# Changing a minibinder against a polyketide cyclase

The target was a polyketide cyclase from a Gammaproteobacteria bacterium.

Target sequence: MQPSAVSRPAPSTGSRVRFTHTQVYRAALEDVFPLLCPVREYEYLPQWQCRIVRLDSGLIEEGGVFTTEDGGDVWVVARYVSNKSIRFIRVNAWRTMSYSIDVQPAPPGEVRLHWEQVITGLDAEGNRQVEVLRESDFRQMLDGMQALLQHYLDSGAMRQQ

Starting binder sequence: MLTKEEIEEKLYEIIEKYSNYDKDAVIRLSFDNGFTIFILFLKKGFIVYTYNFFSSIKYENEEEGFEKIKKLLSKYSNDDSKIKLEVEGLDEER

This is the structural model for those sequences.
């Protein structure tokens, strides 16, 4: 391309963070993985609420769409391979967020889930939101989820706060 | 670690400190179940954002924002809960 007056988008301006964390569960993989589902999370996450836009099977599936209760965040299931991998894309007015969950090798009786979160700001306000996040925030959230899910796996009941 | 009532009292103090909206700050409230609420005060606004799986909500006026924070505290805790409070100023004073 010749240098010219042709308009081009501005260079990259979005702040980005990438956080990782590995959860470990004492359970069979086929008992854990299906619970990673916006419908099934009602069974063990006390504060979880969502609005289903489209789930043909009634459970998590590739291409499924759901939102937070207020509609402010849209979630798309970008990949779903049973007992292997999930990717969510989550978007709101300020940020895009990618979540990947991948099953890792583990000893018998354990399930290891590797999580990756990538968050990108969409404008100056979103960039400031992204820039204040720490990897420990992500790890703490996932450690909390792990405790709740493990309790459910052990007892069959939701742990109340 | 603070009780729900102590957090509400602290929030009034923090809001007064940033009441003119001249400074940015982050408040992190961490609950026993590991969930965190982020409250972000951005320049020229009283803005509450939550960072968790559940929601991302913006409130642009102080009265609405504070009432919503109190509702979130009630949603994520009860009178016996212990909550970790962290406050980080983003535009440090000299």
């Amino acid at each position: 391309m010749q240098p010219s007056a042709v308009s081009r988008p501005a260079p990259s301006t979005g702040s980005r963070v990438r956080f990782t964390h590995t959860q470990v569960y004492r359970a069979a993989l086929e008992d854990v993985f299906p619970l990673l589902c916006p419908v099934r999370e009602y069974e063990y996450l006390p504060q979880w609420q969502c609005r289903i836009v489209r789930l043909d099977s009634g459970l998590i599936e590739e291409g499924g769409v759901f939102t937070t209760e207020d509609g402010g965040d849209v979630w798309v299931v970008a990949r779903y391979v049973s007992n292997k991998s999930i990717r969510f894309i989550r978007v709101n007015a300020w940020r895009t967020m990618s979540y990947s969950i991948d099953v890792q090798p583990a000893p018998p009786g354990e399930v290891r889930l590797h999580w990756e979160q990538v968050i990108t700001g969409l404008d100056a306000e979103g960039n400031r939101q992204v820039e204040v996040l720490r990897e420990s925030d992500f790890r703490q959230m996932l450690d909390g989820m792990q405790a709740l899910l493990q309790h459910y796996l052990d007892s069959g009941a939701m742990r109340q706060q | 670690m603070l009780t729900k009532e102590e957090i509400e009292e602290k929030l009034y103090e923090i809001i007064e400190k940033y009441s003119n909206y001249d400074k940015d700050a982050v408040i992190r409230l961490s609950f026993d179940n590991g969930f965190t609420i982020f409250i972000l005060f951005l320049k020229k606004g009283f803005i509450v954002y939550t960072y968790n799986f559940f929601s991302s909500i913006k409130y642009e006026n102080e009265e609405e924002g504070f009432e919503k924070i109190k509702k979130l505290l009630s949603k994520y805790s009860n009178d016996d809960s212990k909550i970790k409070l962290e406050v980080e100023g983003l535009d440090e004073e000299r």

All structures and effects on binding described here came from computation, and none was measured in an experiment.

## V to S at position 26, D to N at position 91

This mutant was a far poorer predicted binder than the starting design, which remained the template. Binder V26 had rested against target V132, while D91 had no steady partner. Losing a hydrophobic contact may have hurt, but the mutant could not be placed reliably on the target.

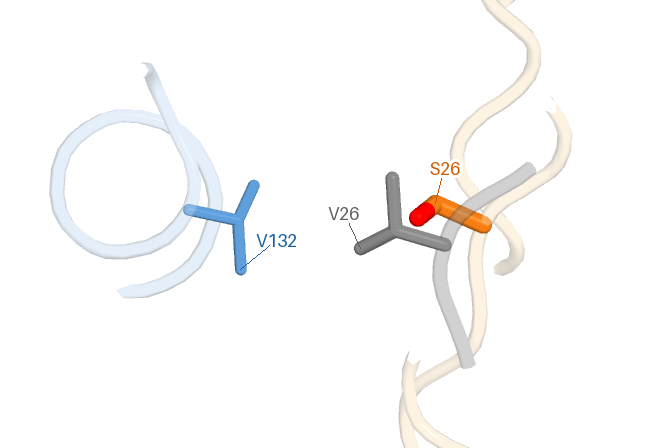
V to S at position 26 near target V132, with the old side chain gray, the new one orange and the target blue. Each close-up shows one of several predicted models, with close polar atoms joined by dashes; the description keeps to bonds found in a majority of the models.

## Y to H at position 49, S to K at position 56

Predicted binding was reduced. On the binder's third strand, H49 lost the tyrosine's contact with target Q129. Loop residue K56 traded hydrogen bonds to target D73, N92 and R95 for a salt bridge with E125. The whole binder also shifted, making the cause hard to isolate.

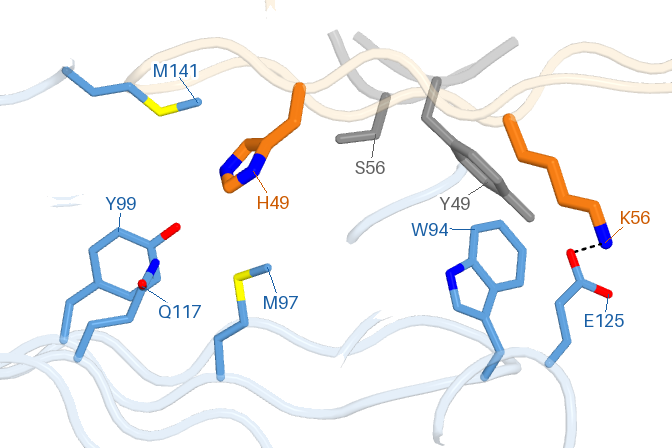
Y to H at position 49 and S to K at position 56 near target W94, M97 and E125, with the old binder overlaid on the new pose.

## D to N at position 32, K to V at position 58

Predicted binding was essentially unchanged, and the template stayed. Binder position 32 only grazed target Q161 either way. On the fourth strand, V58 gave up the lysine's contact with target W94 and its salt bridge to E125. The contacts did not explain why this had no net cost.

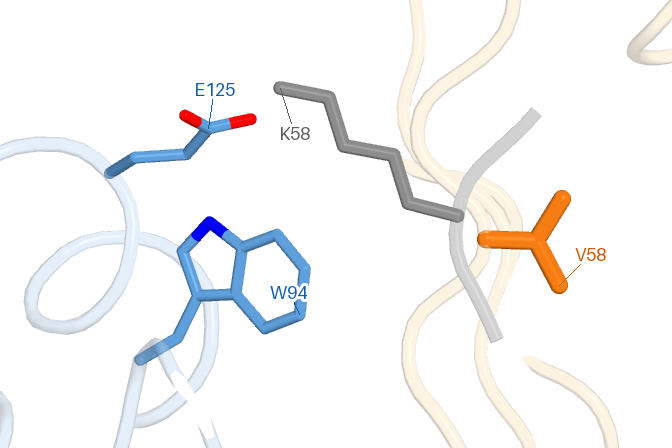
K to V at position 58, with target W94 and E125.

## V to Y at position 26, Y to N at position 49

The mutant underperformed in silico. Binder Y26 still met target V132, but the short N49 scarcely reached Q129. Lost packing at position 49 is a plausible cause, although the added bulk at 26 could also have mattered.

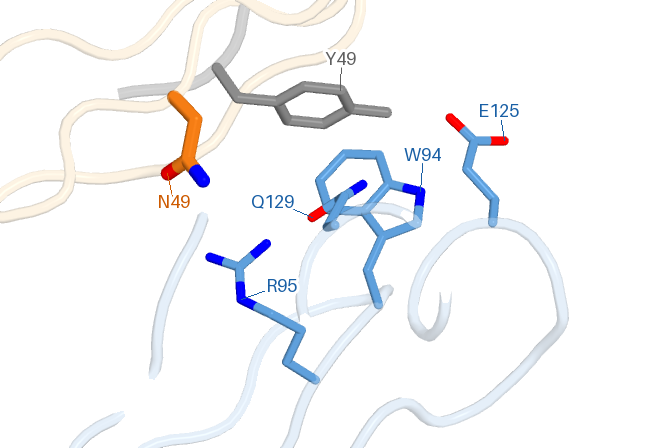
Y to N at position 49, with target R95 and Q129.

## S to E at position 56

This change left predicted binding about the same and was not kept. The binder's serine had hydrogen-bonded to target D73, N92 and R95. Glutamate instead formed salt bridges with target R90 and R95 while sitting near the negative D73, so gains and losses may have cancelled.

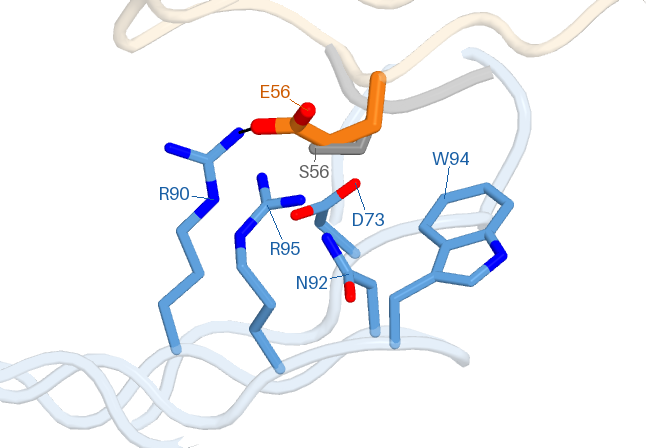
S to E at position 56, with target D73, R90 and R95.

## Y to L at position 51, N to G at position 52

This mutant outperformed the template in silico and replaced it. Binder loop residue Y51 had hydrogen-bonded to target Q117 and touched I119 and L133. L51 instead nestled against target L133, D137, F138 and M141, and its backbone hydrogen-bonded to R90 and Y99.

G52 preserved a backbone bond to target R90, and binder Y49 gained a hydrogen bond to the backbone of target Q129. Glycine's flexibility may have helped leucine settle into this largely hydrophobic patch, but neither change was tested alone.

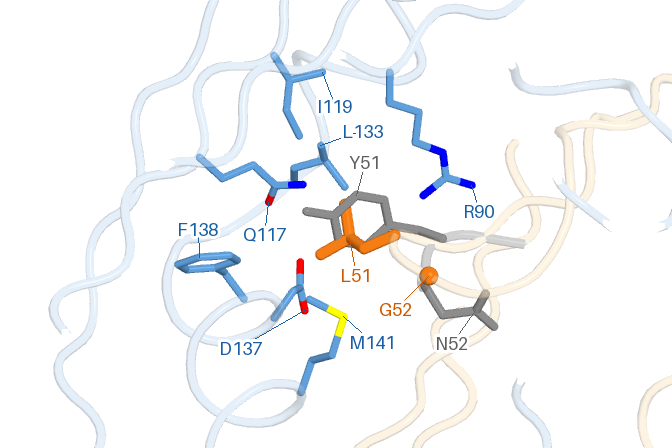
Y to L at position 51 and N to G at position 52, with target R90, Q117, L133, F138 and M141.

## S to L at position 30, Y to L at position 49

The result was a poorer predicted binder than the new template. Binder position 30 stayed at the fringe of target Q140. L49, lacking tyrosine's ring and hydroxyl, lost the packing and hydrogen bond with target Q129. Binder L51 also lost its backbone bonds to the target, suggesting that the disturbance spread into the loop.

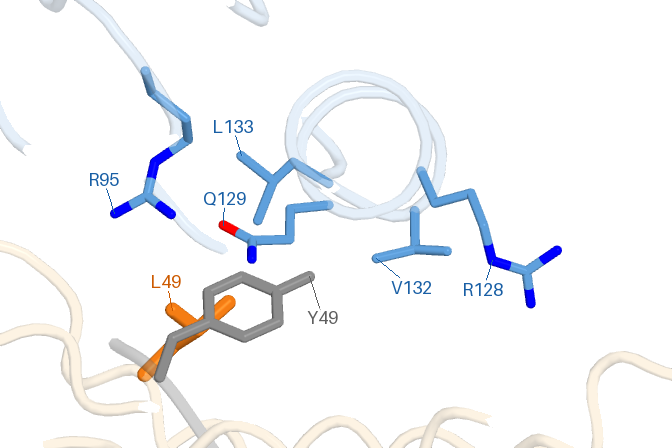
Y to L at position 49, with target R95 and Q129.

## K to D at position 23

Predicted binding held about level, so the change was dropped. The binder's lysine had no steady partner, whereas aspartate formed a salt bridge with target R128. That arginine already paired with binder D24, so another acid perhaps had little to add.

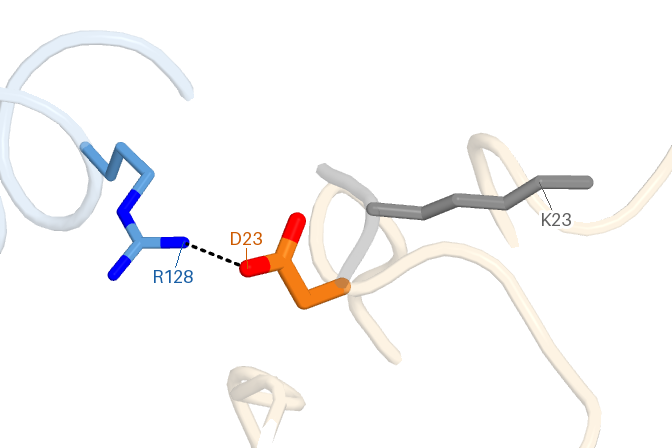
K to D at position 23 near target R128, with the old binder overlaid on the new pose.

## D to E at position 24, F to Y at position 41

This mutant was expected to be a weaker binder. E24 kept the salt bridge to target R128, while Y41 lost the phenylalanine's glancing contact with it. The cost may have arisen elsewhere, since hydrogen bonds from binder Y49 to target Q129 and binder L51 to target R90 disappeared.

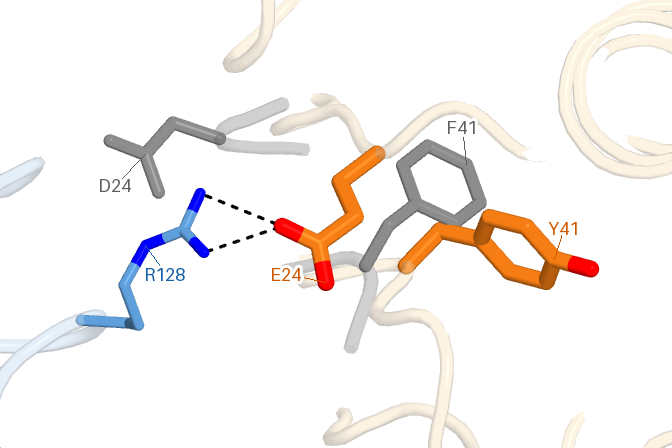
D to E at position 24 and F to Y at position 41 near target R128, with the old binder overlaid on the new pose.

## S to D at position 30, F to L at position 53

Predicted binding was sharply reduced. In the template, S30 had brushed target Q140, and F53 had lain against target Q47 and W48. No trustworthy model of the mutant complex emerged, so contacts could not show whether the new charge, the lost ring or both were responsible.

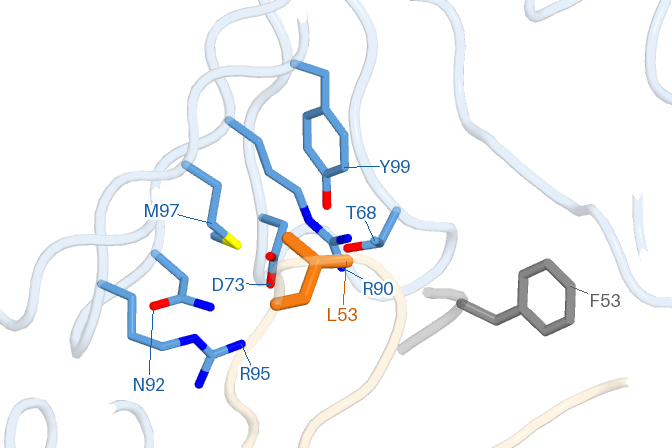
F to L at position 53, with the mutant overlaid on the template's pose near target T68, R90 and Y99.

## F to L at position 53, K to L at position 58

The pair underperformed in silico. Binder L53 only skimmed target Q47 and W48, and L58 touched target W94 but could not keep the salt bridge to E125. Leucine offers neither a broad aromatic face nor a charge, and either loss could have mattered.

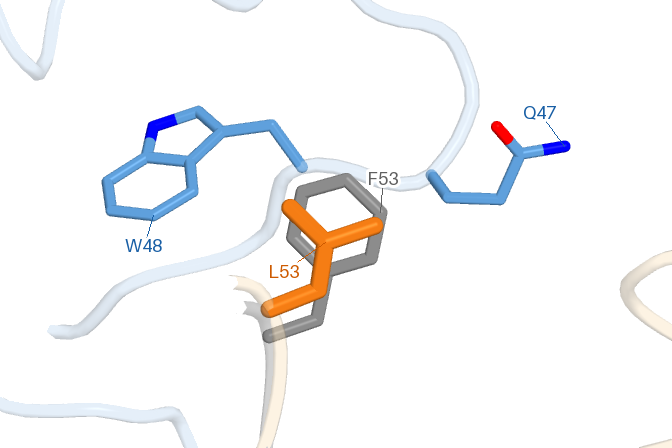
F to L at position 53, with target Q47 and W48.

## Y to W at position 49, K to Y at position 58

These changes gave a poorer predicted binder. W49 reached target Q129 and V132 but lost the hydrogen bond to the Q129 backbone. Y58 leaned on target W94 in place of the salt bridge to E125. Extra aromatic surface apparently did not repay the lost polar interactions.

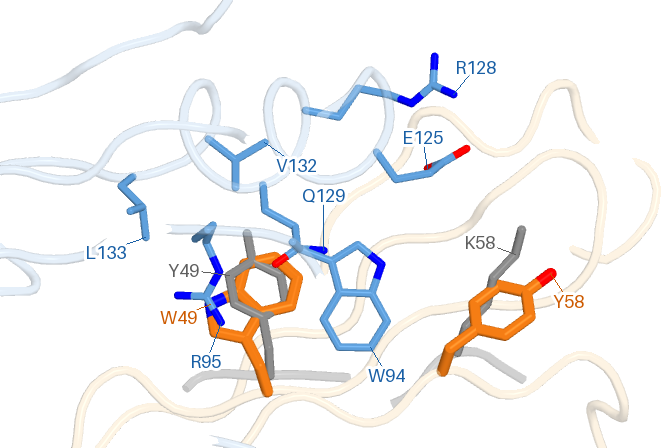
Y to W at position 49 and K to Y at position 58, with target W94, E125, Q129 and V132.

## L to A at position 40

Predicted binding was reduced by this single change. From the binder's second strand, L40 had pressed against target R128 and Q129, whereas alanine hardly reached the target. Leucine's length was probably needed to cover the nonpolar stems of these polar side chains.

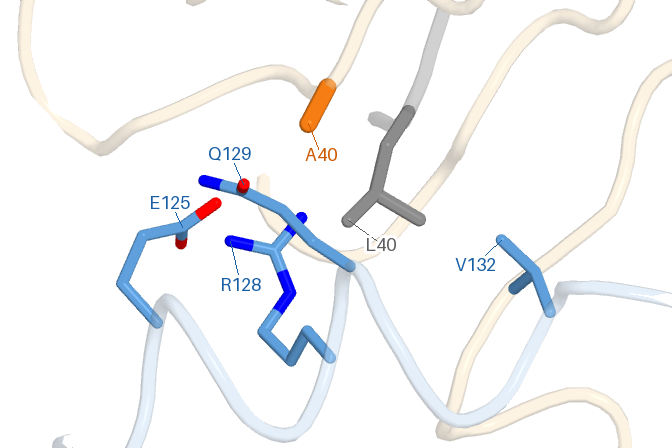
L to A at position 40, with target E125, R128 and Q129.

## K to Y at position 68

This mutant was a better predicted binder and became the template. Position 68 lay in the binder's second helix, where neither lysine nor tyrosine made steady contact with the target. The contacts therefore left the gain unexplained.

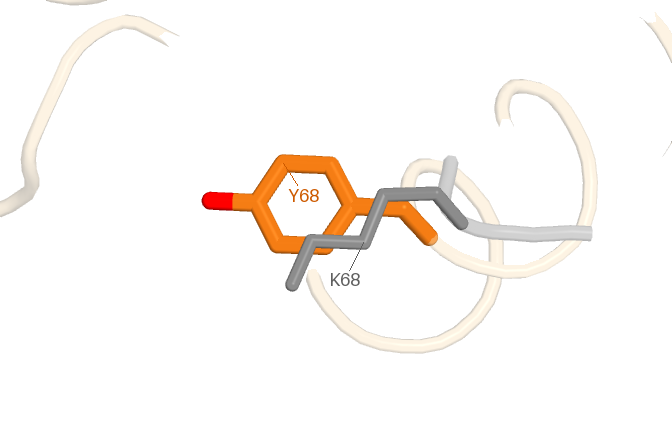
K to Y at position 68, with no target residue close enough to draw.

## D to E at position 24, E to N at position 88

The mutant roughly matched the template in silico and was not carried forward. Binder E24 retained the salt bridge with target R128, while N88, on the fifth strand, lost the one with R134. That bridge may have been dispensable.

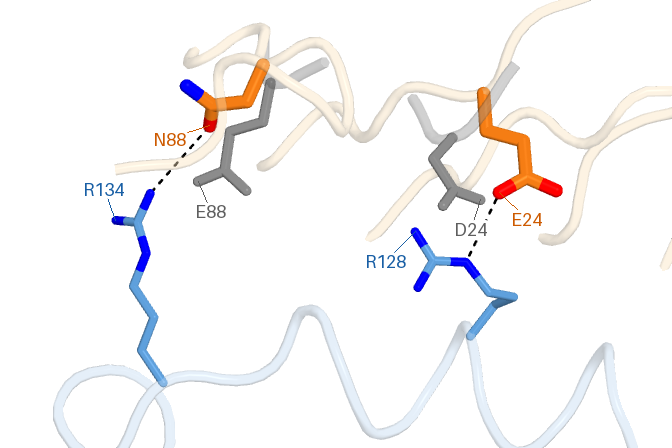
D to E at position 24 and E to N at position 88, with target R128 and R134.

## K to L at position 58

Alone, this change was expected to give a weaker binder. L58 maintained contact with target W94 but lost the salt bridge to E125, and binder F53 slipped off target L45. Charge may have contributed, though valine had earlier lost the same bridge without net cost, alongside another change in a different template.

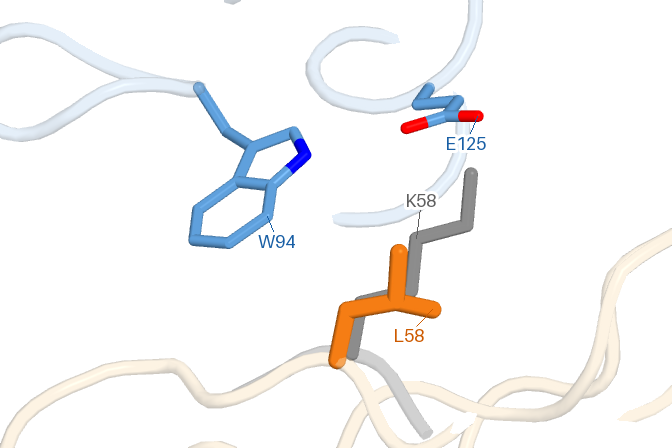
K to L at position 58, with target W94 and E125.

## V to L at position 26, S to A at position 56

Predicted binding was improved, and both changes were kept. Binder L26 stayed against target V132, while A56 held on to target W94 and gave up a hydrogen bond to R95. Binder L42, D91 and E93 gained contacts with target R128. A subtly better fit along that helix may explain the gain, but neither change can be credited alone.

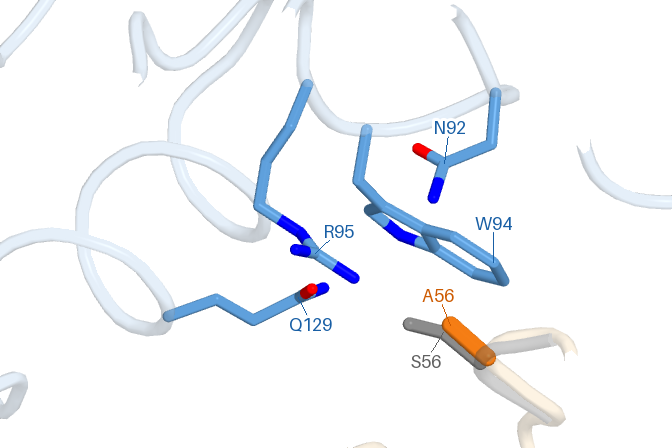
S to A at position 56, with target W94 and R95.

## The final design

The best design was a far better predicted binder than the start. It carried V to L at position 26, Y to L at 51, N to G at 52, S to A at 56 and K to Y at 68.

Final sequence: MLTKEEIEEKLYEIIEKYSNYDKDALIRLSFDNGFTIFILFLKKGFIVYTLGFFSAIKYENEEEGFEYIKKLLSKYSNDDSKIKLEVEGLDEER

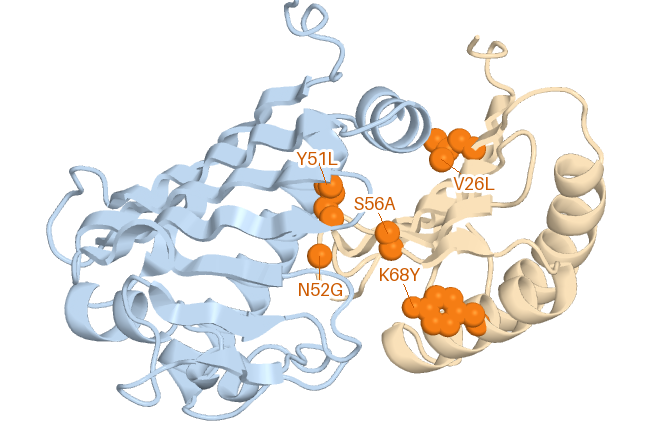
The final complex, with the target pale blue, the binder pale orange and the changed side chains as orange spheres.

## What this target wants from a binder

The predictions favored hydrophobic strand residues against the target's stretch from R128 to D137: binder L26 on V132, F38 on L133, and L40 on R128 and Q129. Tyrosine suited binder position 49, combining packing with a hydrogen bond to the target backbone. Every mutant replacing it underperformed, though each carried another change.

In the binder's loop, the favored combination was L51 against target F138 and M141, a flexible G52 beside target R90, and an aromatic F53 on target W48. Position 56 was more tolerant, accepting serine, glutamate or alanine. The best model also kept an acid at binder position 24 facing target R128, and lysine at 58 facing target E125.

The predictions argued against shrinking binder L40 or putting leucine at 58. Paired changes also cast doubt on serine at 26, aspartate at 30 and leucine at 53. Simply adding salt bridges brought no predicted gain.